Reading nanobody mutations at the surface of MazF

The target is the mRNA interferase MazF: MPTFEKGAVVRVPFPYTDRNTRQHRPALVVSNGGVGEDGALVWVVMITSAENRPWQGDIPFNDSFQDAGLPAPSVVRPCKIAAIEARHAERIGDVSPAMLREVESVIRRLLNL

The starting binder is a nanobody of 117 residues: EVQLVESGGGLVQTGGSLRLSCTASGSISGFQAMGWYRQVPGTQYELVAGITFLGGTNYEDSVKGRFTISRDNAKNTLYLQMNSLKPEDTGMYYCAGYNPRTLFDSWGQGTQVTVSS

Here is the predicted structure of the unmutated complex.
């Protein structure tokens, strides 16, 4: 069973529920290790193209997108959070600790913590 | 849904060259970006090279000056020219594309590159 630390950038199936689709998208792991029964799940937030219409709370990679394993300018969208099965995720990079803290700050605010 | 198929891998000695091709089942002009990833079994994927819709390129530090990414929209093909190959370049190479309208990536099944000492 693969495990991921928070801050990992992964490619995941989309829709996030498992079916025979070949469609995938990038996402950022925000859980620390596996969650749920036997650690089988990870919590992720959406990564999307910086060319798409911006939402409040988007956090841009700016020039760091290639270090994160992304081929194009991108943003993290913390309000689009999901739980996925860890075995379906594949690591392609990482975000900086500073960017992870910024994402966590937005999530804490959305949860009123 | 655009399918991507990689080819051009093989066995080559250190210092040799290979050109990888990625042929798409449809137009690649709709991808915001395309790229080549590589993986050695038991490791994470690495983005080796990327090219944006507008032609901007980016490269992993370890391949700069040795690898060149390019694309031919008329042939719906992405290329990776790999020169001065080293054993650490050994791995499975995958072509990927992002389509901004669907927000999905497409990855091929990969082509093996093996660089012997």
């Amino acid at each position: 069973m693969p495990t991921f630390e928070k801050g990992a950038v992964v490619r995941v199936p989309f829709p996030y529920t498992d079916r025979n689709t070949r469609q995938h998208r990038p996402a950022l792991v925000v859980s620390n290790g596996g969650v749920g029964e036997d650690g089988a799940l990870v919590w992720v937030v959406m990564i999307t193209s910086a060319e798409n219409r911006p939402w409040q709370g988007d956090i841009p990679f700016n020039d760091s997108f290639q270090d994160a394993g992304l081929p194009a300018p991108s943003v993290v969208r913390p309000c689009k959070i999901a739980a996925i099965e860890a075995r379906h995720a594949e690591r392609i990079g990482d975000v900086s600790p500073a960017m992870l803290r910024e994402v966590e700050s937005v999530i804490r605010r959305l949860l009123n913590l | 849904e655009v399918q991507l198929v990689e080819s051009g891998g093989g066995l080559v000695q250190t210092g040799g060259s290979l050109r990888l091709s990625c042929t798409a089942s449809g137009s690649i002009s709709g991808f915001q970006a395309m790229g080549w990833y590589r993986q050695v079994p038991g490791t994470q994927y690495e983005l080796v090279a990327g090219i944006t819709f507008l032609g901007g390129t980016n490269y992993e530090d370890s391949v700069k000056g040795r690898f060149t990414i390019s694309r031919d929209n008329a042939k719906n093909t992405l290329y990776l020219q790999m020169n001065s190959l080293k054993p650490e370049d050994t791995g499975m190479y995958y072509c990927a594309g992002y389509n901004p309208r669907t927000l999905f990536d497409s990855w091929g099944q990969g082509t093996q590159v093996t660089v012997s000492s």

At the outset, the binder's CDR1 lies over target Ser49, Glu51, Pro71 and Ala72, while CDR2 reaches target Gln66. CDR3 meets target Pro71 and Ala72 as well as the strand region around Arg11, His24 and Arg25. The framework touches target Gly69, Leu70 and Glu90 through Ile92.

Every structure and binding effect here is computed, and none is measured. Residues are numbered sequentially along each chain, not by an antibody scheme. Mutations are always in the binder, and each trial is compared with the parent, the best design so far.

Trial 1. Would p.Thr52Pro/p.Asp105Glu help or hurt the interaction with the target?

Prediction: Hurt. In the parent, Thr52 in CDR2 grazes target Pro71, while Asp105 in CDR3 forms a salt bridge with target Arg11 and pairs its backbone with target His24. The variant cannot be placed reliably. Glutamate keeps the charge but may overreach, and proline may distort CDR2; either could be responsible.

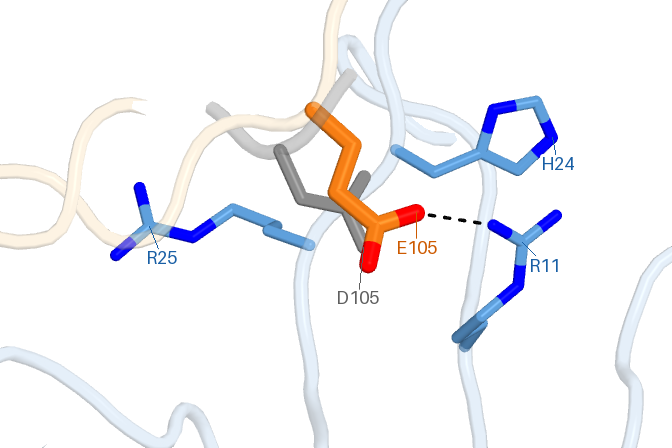
p.Asp105Glu near target Arg11, His24 and Arg25, with the old side chain gray, the new one orange and target residues blue. The close-ups each come from a single predicted structure, whose polar contacts are dashed; the description keeps to bonds found in a majority of the models.

Trial 2. Rank p.Tyr98Gly/p.Leu103Glu against the parent: which binds more strongly?

Prediction: The parent does. In its CDR3, Tyr98 rests against target Pro71 and Ala72, and Leu103 against target Arg25. The variant's binding geometry is uncertain. Glycine removes the ring and loosens the backbone, and any attraction between glutamate and arginine apparently fails to rescue the pair.

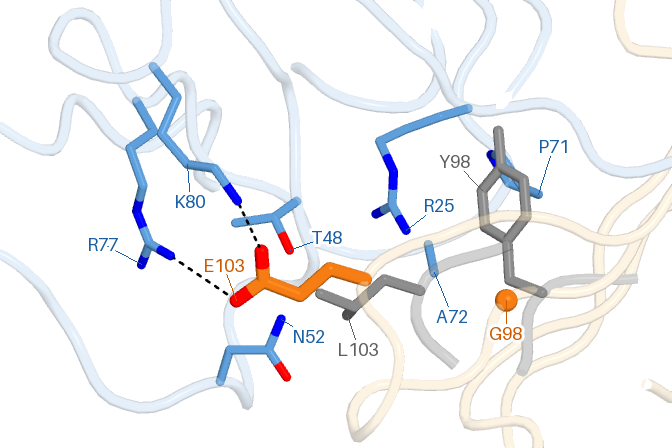
p.Tyr98Gly/p.Leu103Glu, with target Arg25, Pro71 and Ala72 among the residues shown.

Trial 3. Does p.Asn58Asp/p.Asp105Pro weaken the interaction?

Prediction: Yes, it weakens it. Asn58 in CDR2 originally touches target Gln66, and no dependable arrangement emerges for the variant. Proline at 105 has neither a charge for target Arg11 nor a backbone NH to donate, a plausible cost, though the new charge at 58 may contribute.

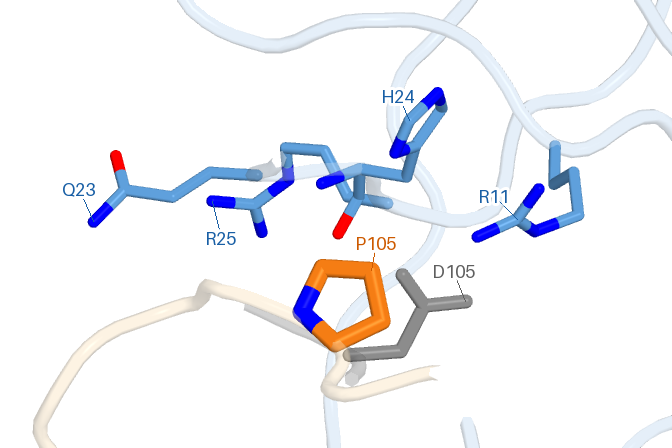
p.Asp105Pro overlaid on the parent's pose, near target Arg11, His24 and Arg25.

Trial 4. Would ordering p.Asn99Asp/p.Thr102Ser give a better binder than the parent?

Prediction: Yes, a better binder. Position 99 has no persistent target contact before or after, and 102 loses its faint touch on target Arg25. Elsewhere, the backbone of binder Tyr59 gains a hydrogen bond to target Gln66, and binder Asp105 adds one to the backbone of target His24. These CDR3 mutations may act through loop shape, with neither separately credited. The variant becomes the parent.

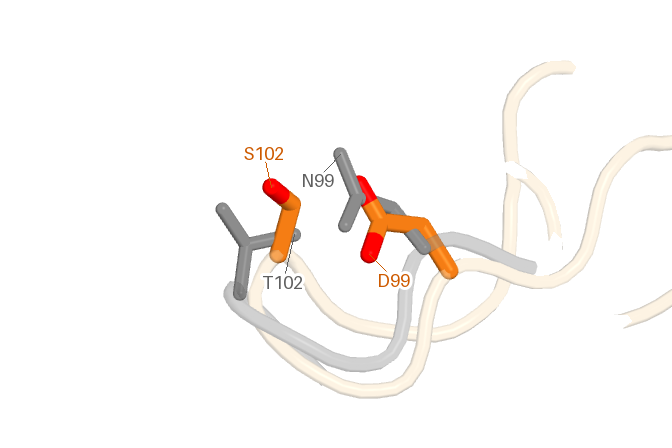
p.Asn99Asp/p.Thr102Ser, with no target residue close enough to be drawn.

Trial 5. Would p.Gln32Asn/p.Tyr98Ile be a gain or a loss for binding?

Prediction: A large loss. The parent's Gln32, in CDR1, hydrogen-bonds to target Ser49 and Glu51, and Tyr98 leans on target Pro71. The variant has no trustworthy placement. Asparagine may fall short of those partners, and branched isoleucine may substitute poorly for a flat ring, but the effects cannot be separated.

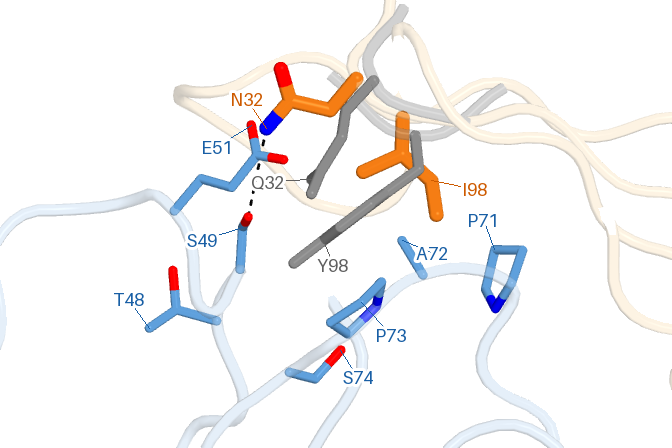
p.Gln32Asn/p.Tyr98Ile near target Ser49, Glu51, Pro71 and Ala72.

Trial 6. Would p.Tyr98Asp help or hurt?

Prediction: Hurt, badly. The tyrosine's contact with target Pro71 gives way to a complex too uncertain to interpret. This mutation isolates position 98. Aromatic rings stack well against proline, whereas a short, charged aspartate probably covers little of that surface and is costly to shield from water.

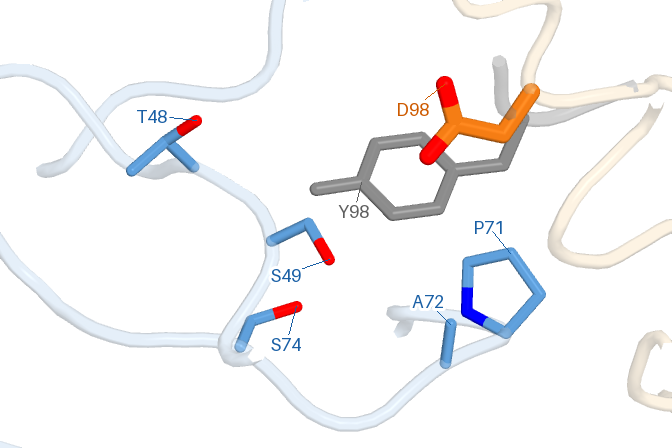
p.Tyr98Asp overlaid on the parent's pose, near target Pro71, Ala72 and Ser74.

Trial 7. Which binds more strongly, p.Phe104Leu or the parent?

Prediction: The variant appears stronger. Phe104 in CDR3 only brushes target His24, whereas Leu104 makes a backbone-to-backbone hydrogen bond with it. Since the side chain takes no part in that bond, the likely explanation is that the smaller leucine lets the loop settle against the target strand. Leu104 is carried forward.

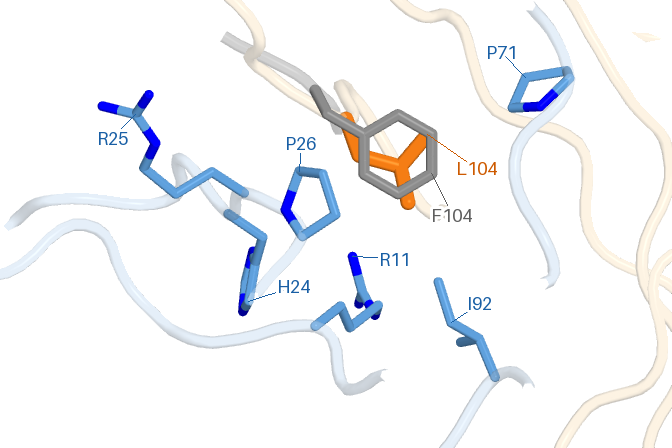
p.Phe104Leu near target His24, Arg25, Pro26 and Pro71.

Trial 8. Does p.Ala33Phe weaken the interaction?

Prediction: Yes, greatly. Ala33 in CDR1 sits against target Pro71 and Ala72, and with phenylalanine the binder finds no convincing fit. Both side chains are nonpolar, so the likely difficulty is size: space that suits a methyl group may not hold a ring.

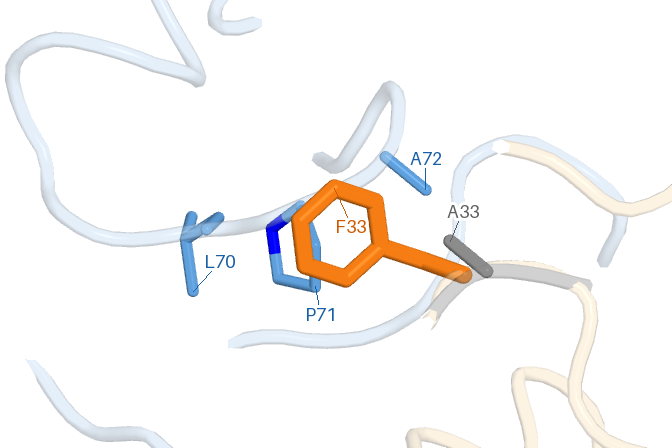
p.Ala33Phe overlaid on the parent's pose, beside target Leu70, Pro71 and Ala72.

Trial 9. Would ordering p.Met34Ile/p.Asp99Gln give a better binder?

Prediction: No, a much worse one. Met34 in CDR1 skims target Pro71, while Ile34 has no lasting target contact, and neither does either residue at 99. Binder Leu47 and Leu104 even gain contacts, with target Pro71 and Pro26 respectively. The contacts do not explain the decline; altered support for the loops is one possibility.

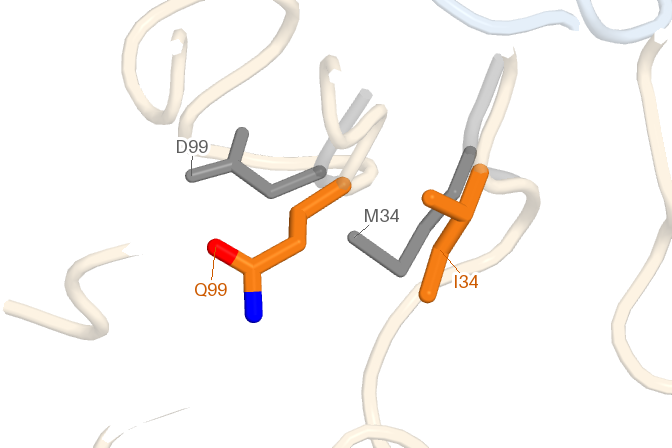
p.Met34Ile/p.Asp99Gln, with no target residue near enough to appear.

Trial 10. Is p.Gln32Phe a gain or a loss for binding?

Prediction: A loss. In this parent, Gln32 hydrogen-bonds to target Ser49 and touches target Glu51 and Ala72. Phenylalanine lies against Ser49 and Glu51 but gives up the hydrogen bond and the Ala72 contact. This polar patch seems to prefer a bonding partner, and a new contact between binder Leu103 and target Phe14 does not compensate.

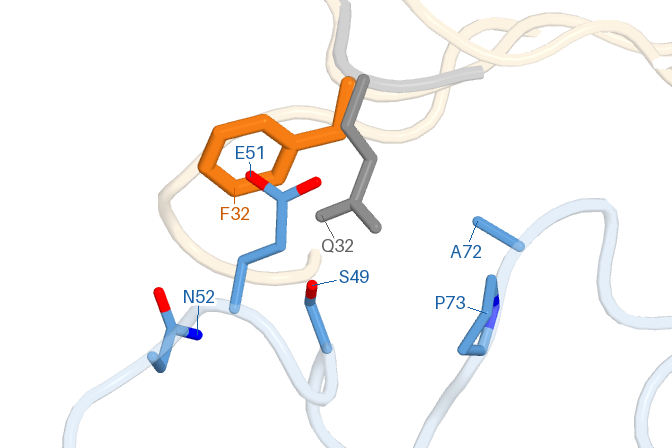
p.Gln32Phe near target Ser49, Glu51 and Ala72.

Trial 11. Would p.Tyr98Asp help or hurt now that the parent carries Leu104?

Prediction: Hurt, and again badly. Tyr98 here contacts target Pro26, Pro71 and Ala72 and hydrogen-bonds to target Ser74. The aspartate variant remains impossible to position with confidence. The repeat suggests that this largely nonpolar niche suits a ring with a polar tip much better than a small acid.

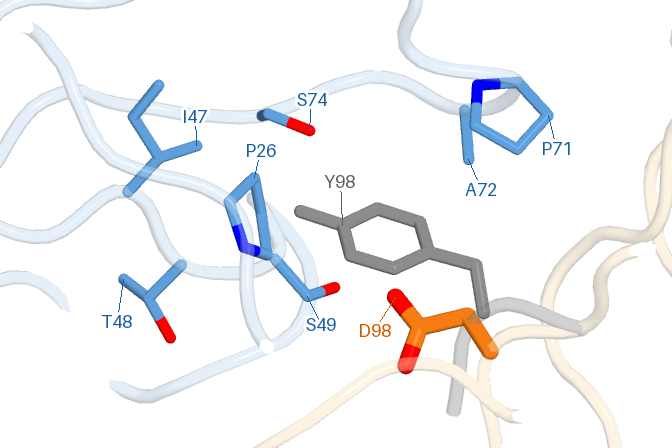
p.Tyr98Asp overlaid on the parent's pose, among target Pro26, Pro71, Ala72 and Ser74.

Trial 12. Rank p.Leu103Asn against the parent: which binds more strongly?

Prediction: The variant appears stronger. Asn103 keeps leucine's contact with target Gln23 and adds a hydrogen bond to target Arg25, so an amide seems to suit the polar neighbors it has in this loop arrangement. Binder Leu104 also reaches target Pro71 and binder Trp107 hydrogen-bonds to target Glu90, while binder Tyr45 leaves target Ile92. Asn103 joins the parent.

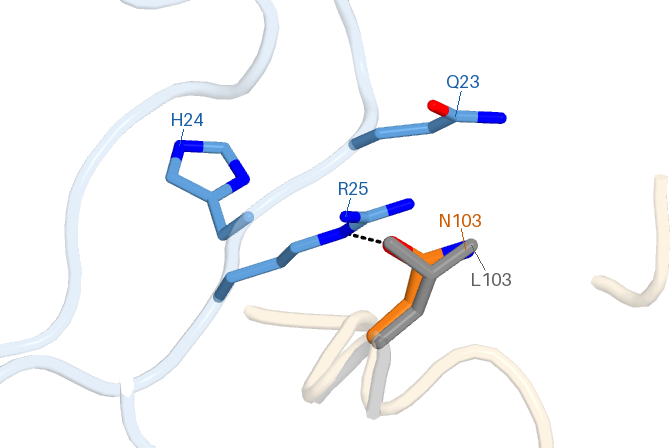
p.Leu103Asn beside target Gln23, His24 and Arg25.

Trial 13. Does p.Asn58Leu/p.Pro100Ser weaken the interaction?

Prediction: Yes, severely. The parent's Asn58 lies against target Phe65 and Gln66 in a helix, and the backbone of Pro100 in CDR3 hydrogen-bonds to target Asn52. How the variant would dock is unclear. Serine could make the same backbone bond but may leave the loop too flexible, while leucine removes a polar group beside the helix. Neither is tested alone.

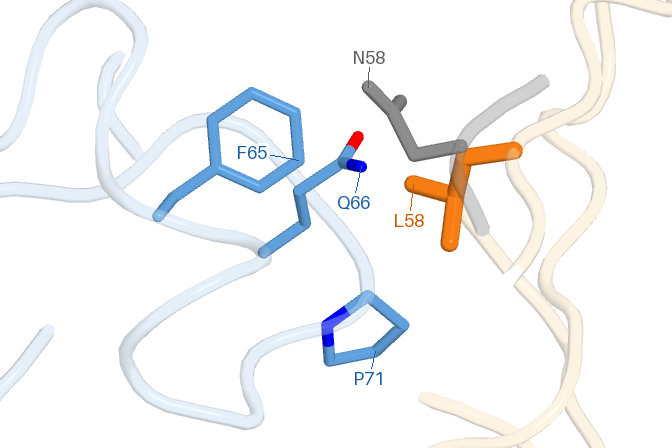
p.Asn58Leu near target Phe65, Gln66 and Pro71.

Trial 14. Would ordering p.Ser102Pro/p.Asn103Leu give a better binder?

Prediction: Yes, a better binder. Ser102 has by now acquired hydrogen bonds to target Thr48 and the backbone of target Ser49. Pro102 instead uses its own backbone to bond with target Thr48, Asn52 and the Ser49 backbone, and it nestles against target Phe14 and Arg25. Position 103 leaves target Gln23 and Arg25, its leucine now meeting target Pro26, Thr48 and Ser49.

Elsewhere, binder Asp105 regains its salt bridge with target Arg11, and binder Leu104 reaches target Phe14. Binder Tyr45 recovers target Ile92 but loses its backbone bond to target Arg91, and binder Tyr98 loses target Pro26 and Ala72. Proline may hold CDR3 in a shape that offers 103 less polar surroundings, which would reconcile this result with trial 12. The mutations share the credit, and both are kept.

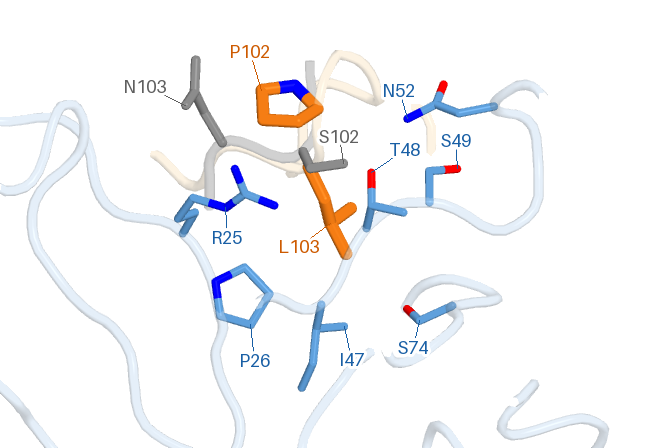
p.Ser102Pro/p.Asn103Leu near target Arg25, Pro26, Thr48, Ser49 and Asn52.

Trial 15. Would p.Gln32Glu be a gain or a loss?

Prediction: Neither one. Glutamate retains the hydrogen bond to target Ser49 and the contact with target Ala72, but parts from the like-charged target Glu51. Binder Pro102 also loses its hold on target Arg25, Thr48 and Ser49, at no evident cost. Together with the phenylalanine result, this suggests that reaching Ser49 with a polar group matters more at 32 than engaging Glu51. The parent keeps Gln32.

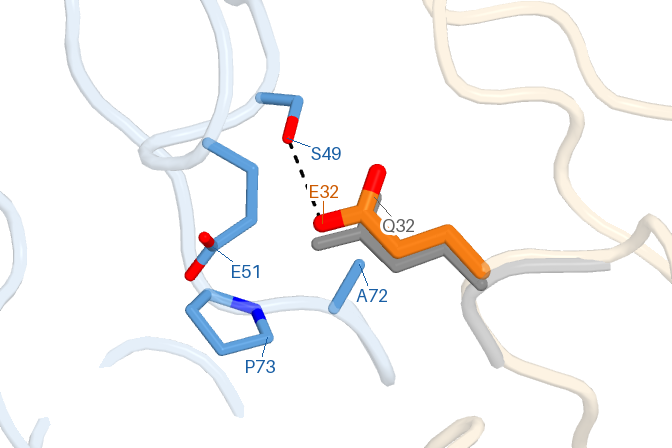
p.Gln32Glu near target Ser49, Glu51 and Ala72.

Trial 16. Would p.Gly50Val help or hurt?

Prediction: Hurt, by a wide margin. Gly50 in CDR2 scarcely reaches target Pro71, whereas valine presses against it. Binder Asn58 gains a hydrogen bond to target Gln66, but framework Leu47 loses target Leu70. The added bulk may prop the surfaces apart or strain the binder, so more contact at one position need not mean a better fit.

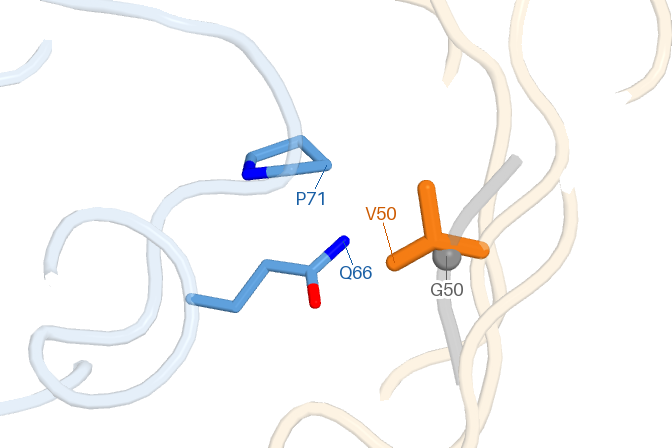
p.Gly50Val near target Gln66 and Pro71.

Trial 17. Which binds more strongly, p.Ala33Lys/p.Met34Tyr or the parent?

Prediction: The parent, by far. Its Ala33 fits against target Pro71 and Ala72, with Met34 just grazing Pro71; the variant yields no credible docked structure. Lysine brings length and charge to an apparently tight, nonpolar spot, though tyrosine at 34 could also disturb CDR1.

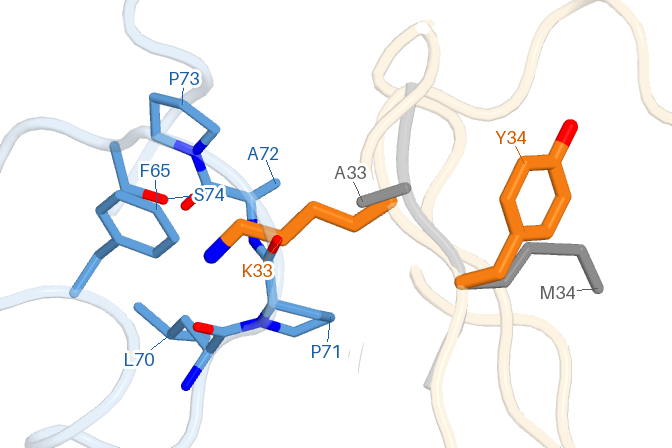
p.Ala33Lys/p.Met34Tyr overlaid on the parent's pose, near target Leu70, Pro71, Ala72 and Pro73.

Trial 18. Does p.Ala33Val weaken the interaction?

Prediction: Yes, sharply. Valine is only modestly larger than alanine, yet the snug contact with target Pro71 and Ala72 gives way to an unresolved binding mode. Valine, phenylalanine and the lysine-containing pair all fit the same inference: position 33 has almost no spare room.

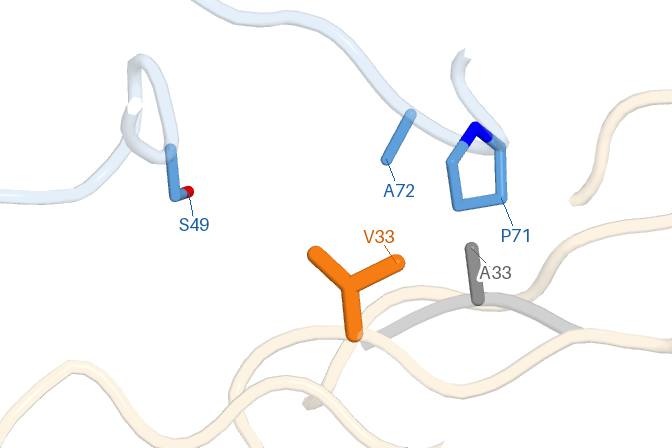
p.Ala33Val beside target Ser49, Pro71 and Ala72.

Trial 19. Would ordering p.Leu103Trp give a better binder?

Prediction: No, an equivalent one. Tryptophan meets the same target Pro26, Thr48 and Ser49 as leucine. Binder Leu47, Thr52 and Asn58 gain contacts with target Gln66, Ala72 and Phe65 respectively, while binder Gln32 and Ala33 lose target Ala72 and binder Pro102 loses target Arg25. The interface seems to accommodate the ring by shifting, with no net benefit. Leu103 stays.

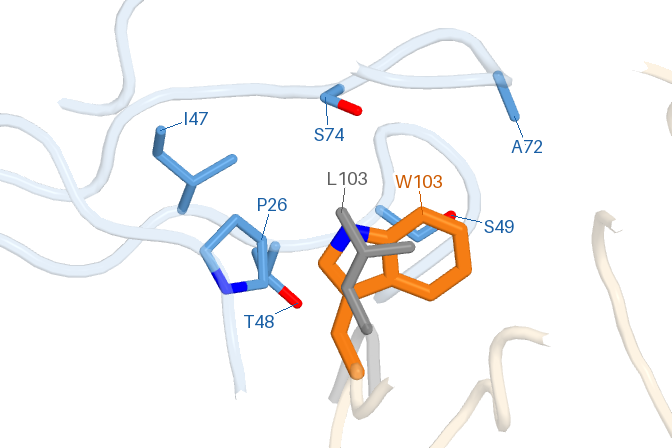
p.Leu103Trp near target Pro26, Thr48 and Ser49.

The best design overall is the one from trial 14: EVQLVESGGGLVQTGGSLRLSCTASGSISGFQAMGWYRQVPGTQYELVAGITFLGGTNYEDSVKGRFTISRDNAKNTLYLQMNSLKPEDTGMYYCAGYDPRPLLDSWGQGTQVTVSS

It differs from the start by p.Asn99Asp/p.Thr102Pro/p.Phe104Leu, all in CDR3, with position 103 back at its original leucine. It is predicted to bind far better than the starting nanobody, and its interface is modelled with confidence.

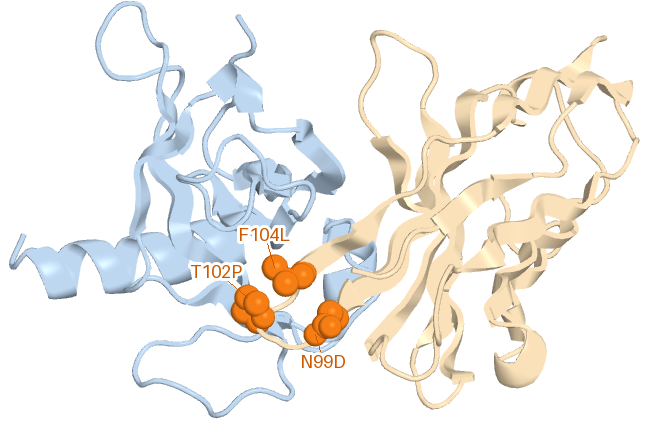
The final complex, with the target pale blue, the binder pale orange and side chains that differ from the start as orange spheres.

What does MazF want from a binder? Around target Pro71 and Ala72, the predictions favor a close fit made from alanine at binder position 33, glycine at 50 and tyrosine at 98. At 32 they favor a polar side chain that reaches target Ser49, either glutamine or glutamate.

In CDR3 they favor a loop whose backbone can bond to target His24, Thr48, Ser49 and Asn52. The best version has prolines at 100 and 102, leucine at 104 and a hydrophobic residue at 103, where leucine and tryptophan look equivalent; before Pro102 arrives, asparagine is preferred to leucine there. Binder Asp105 supplies the charge for target Arg11, although it is only ever replaced alongside another mutation. Framework Tyr37, Gln44, Tyr45, Leu47 and Trp107 complete the modelled interface around target Gly69, Leu70 and Glu90 through Ile92, but their preferences are untested.

The predictions argue against added bulk at 33 or 50, a small acid at 98 and a nonpolar ring at 32. They also counsel care with Met34 and Asp99, whose joint replacement is predicted to be very costly even though they hardly meet the target.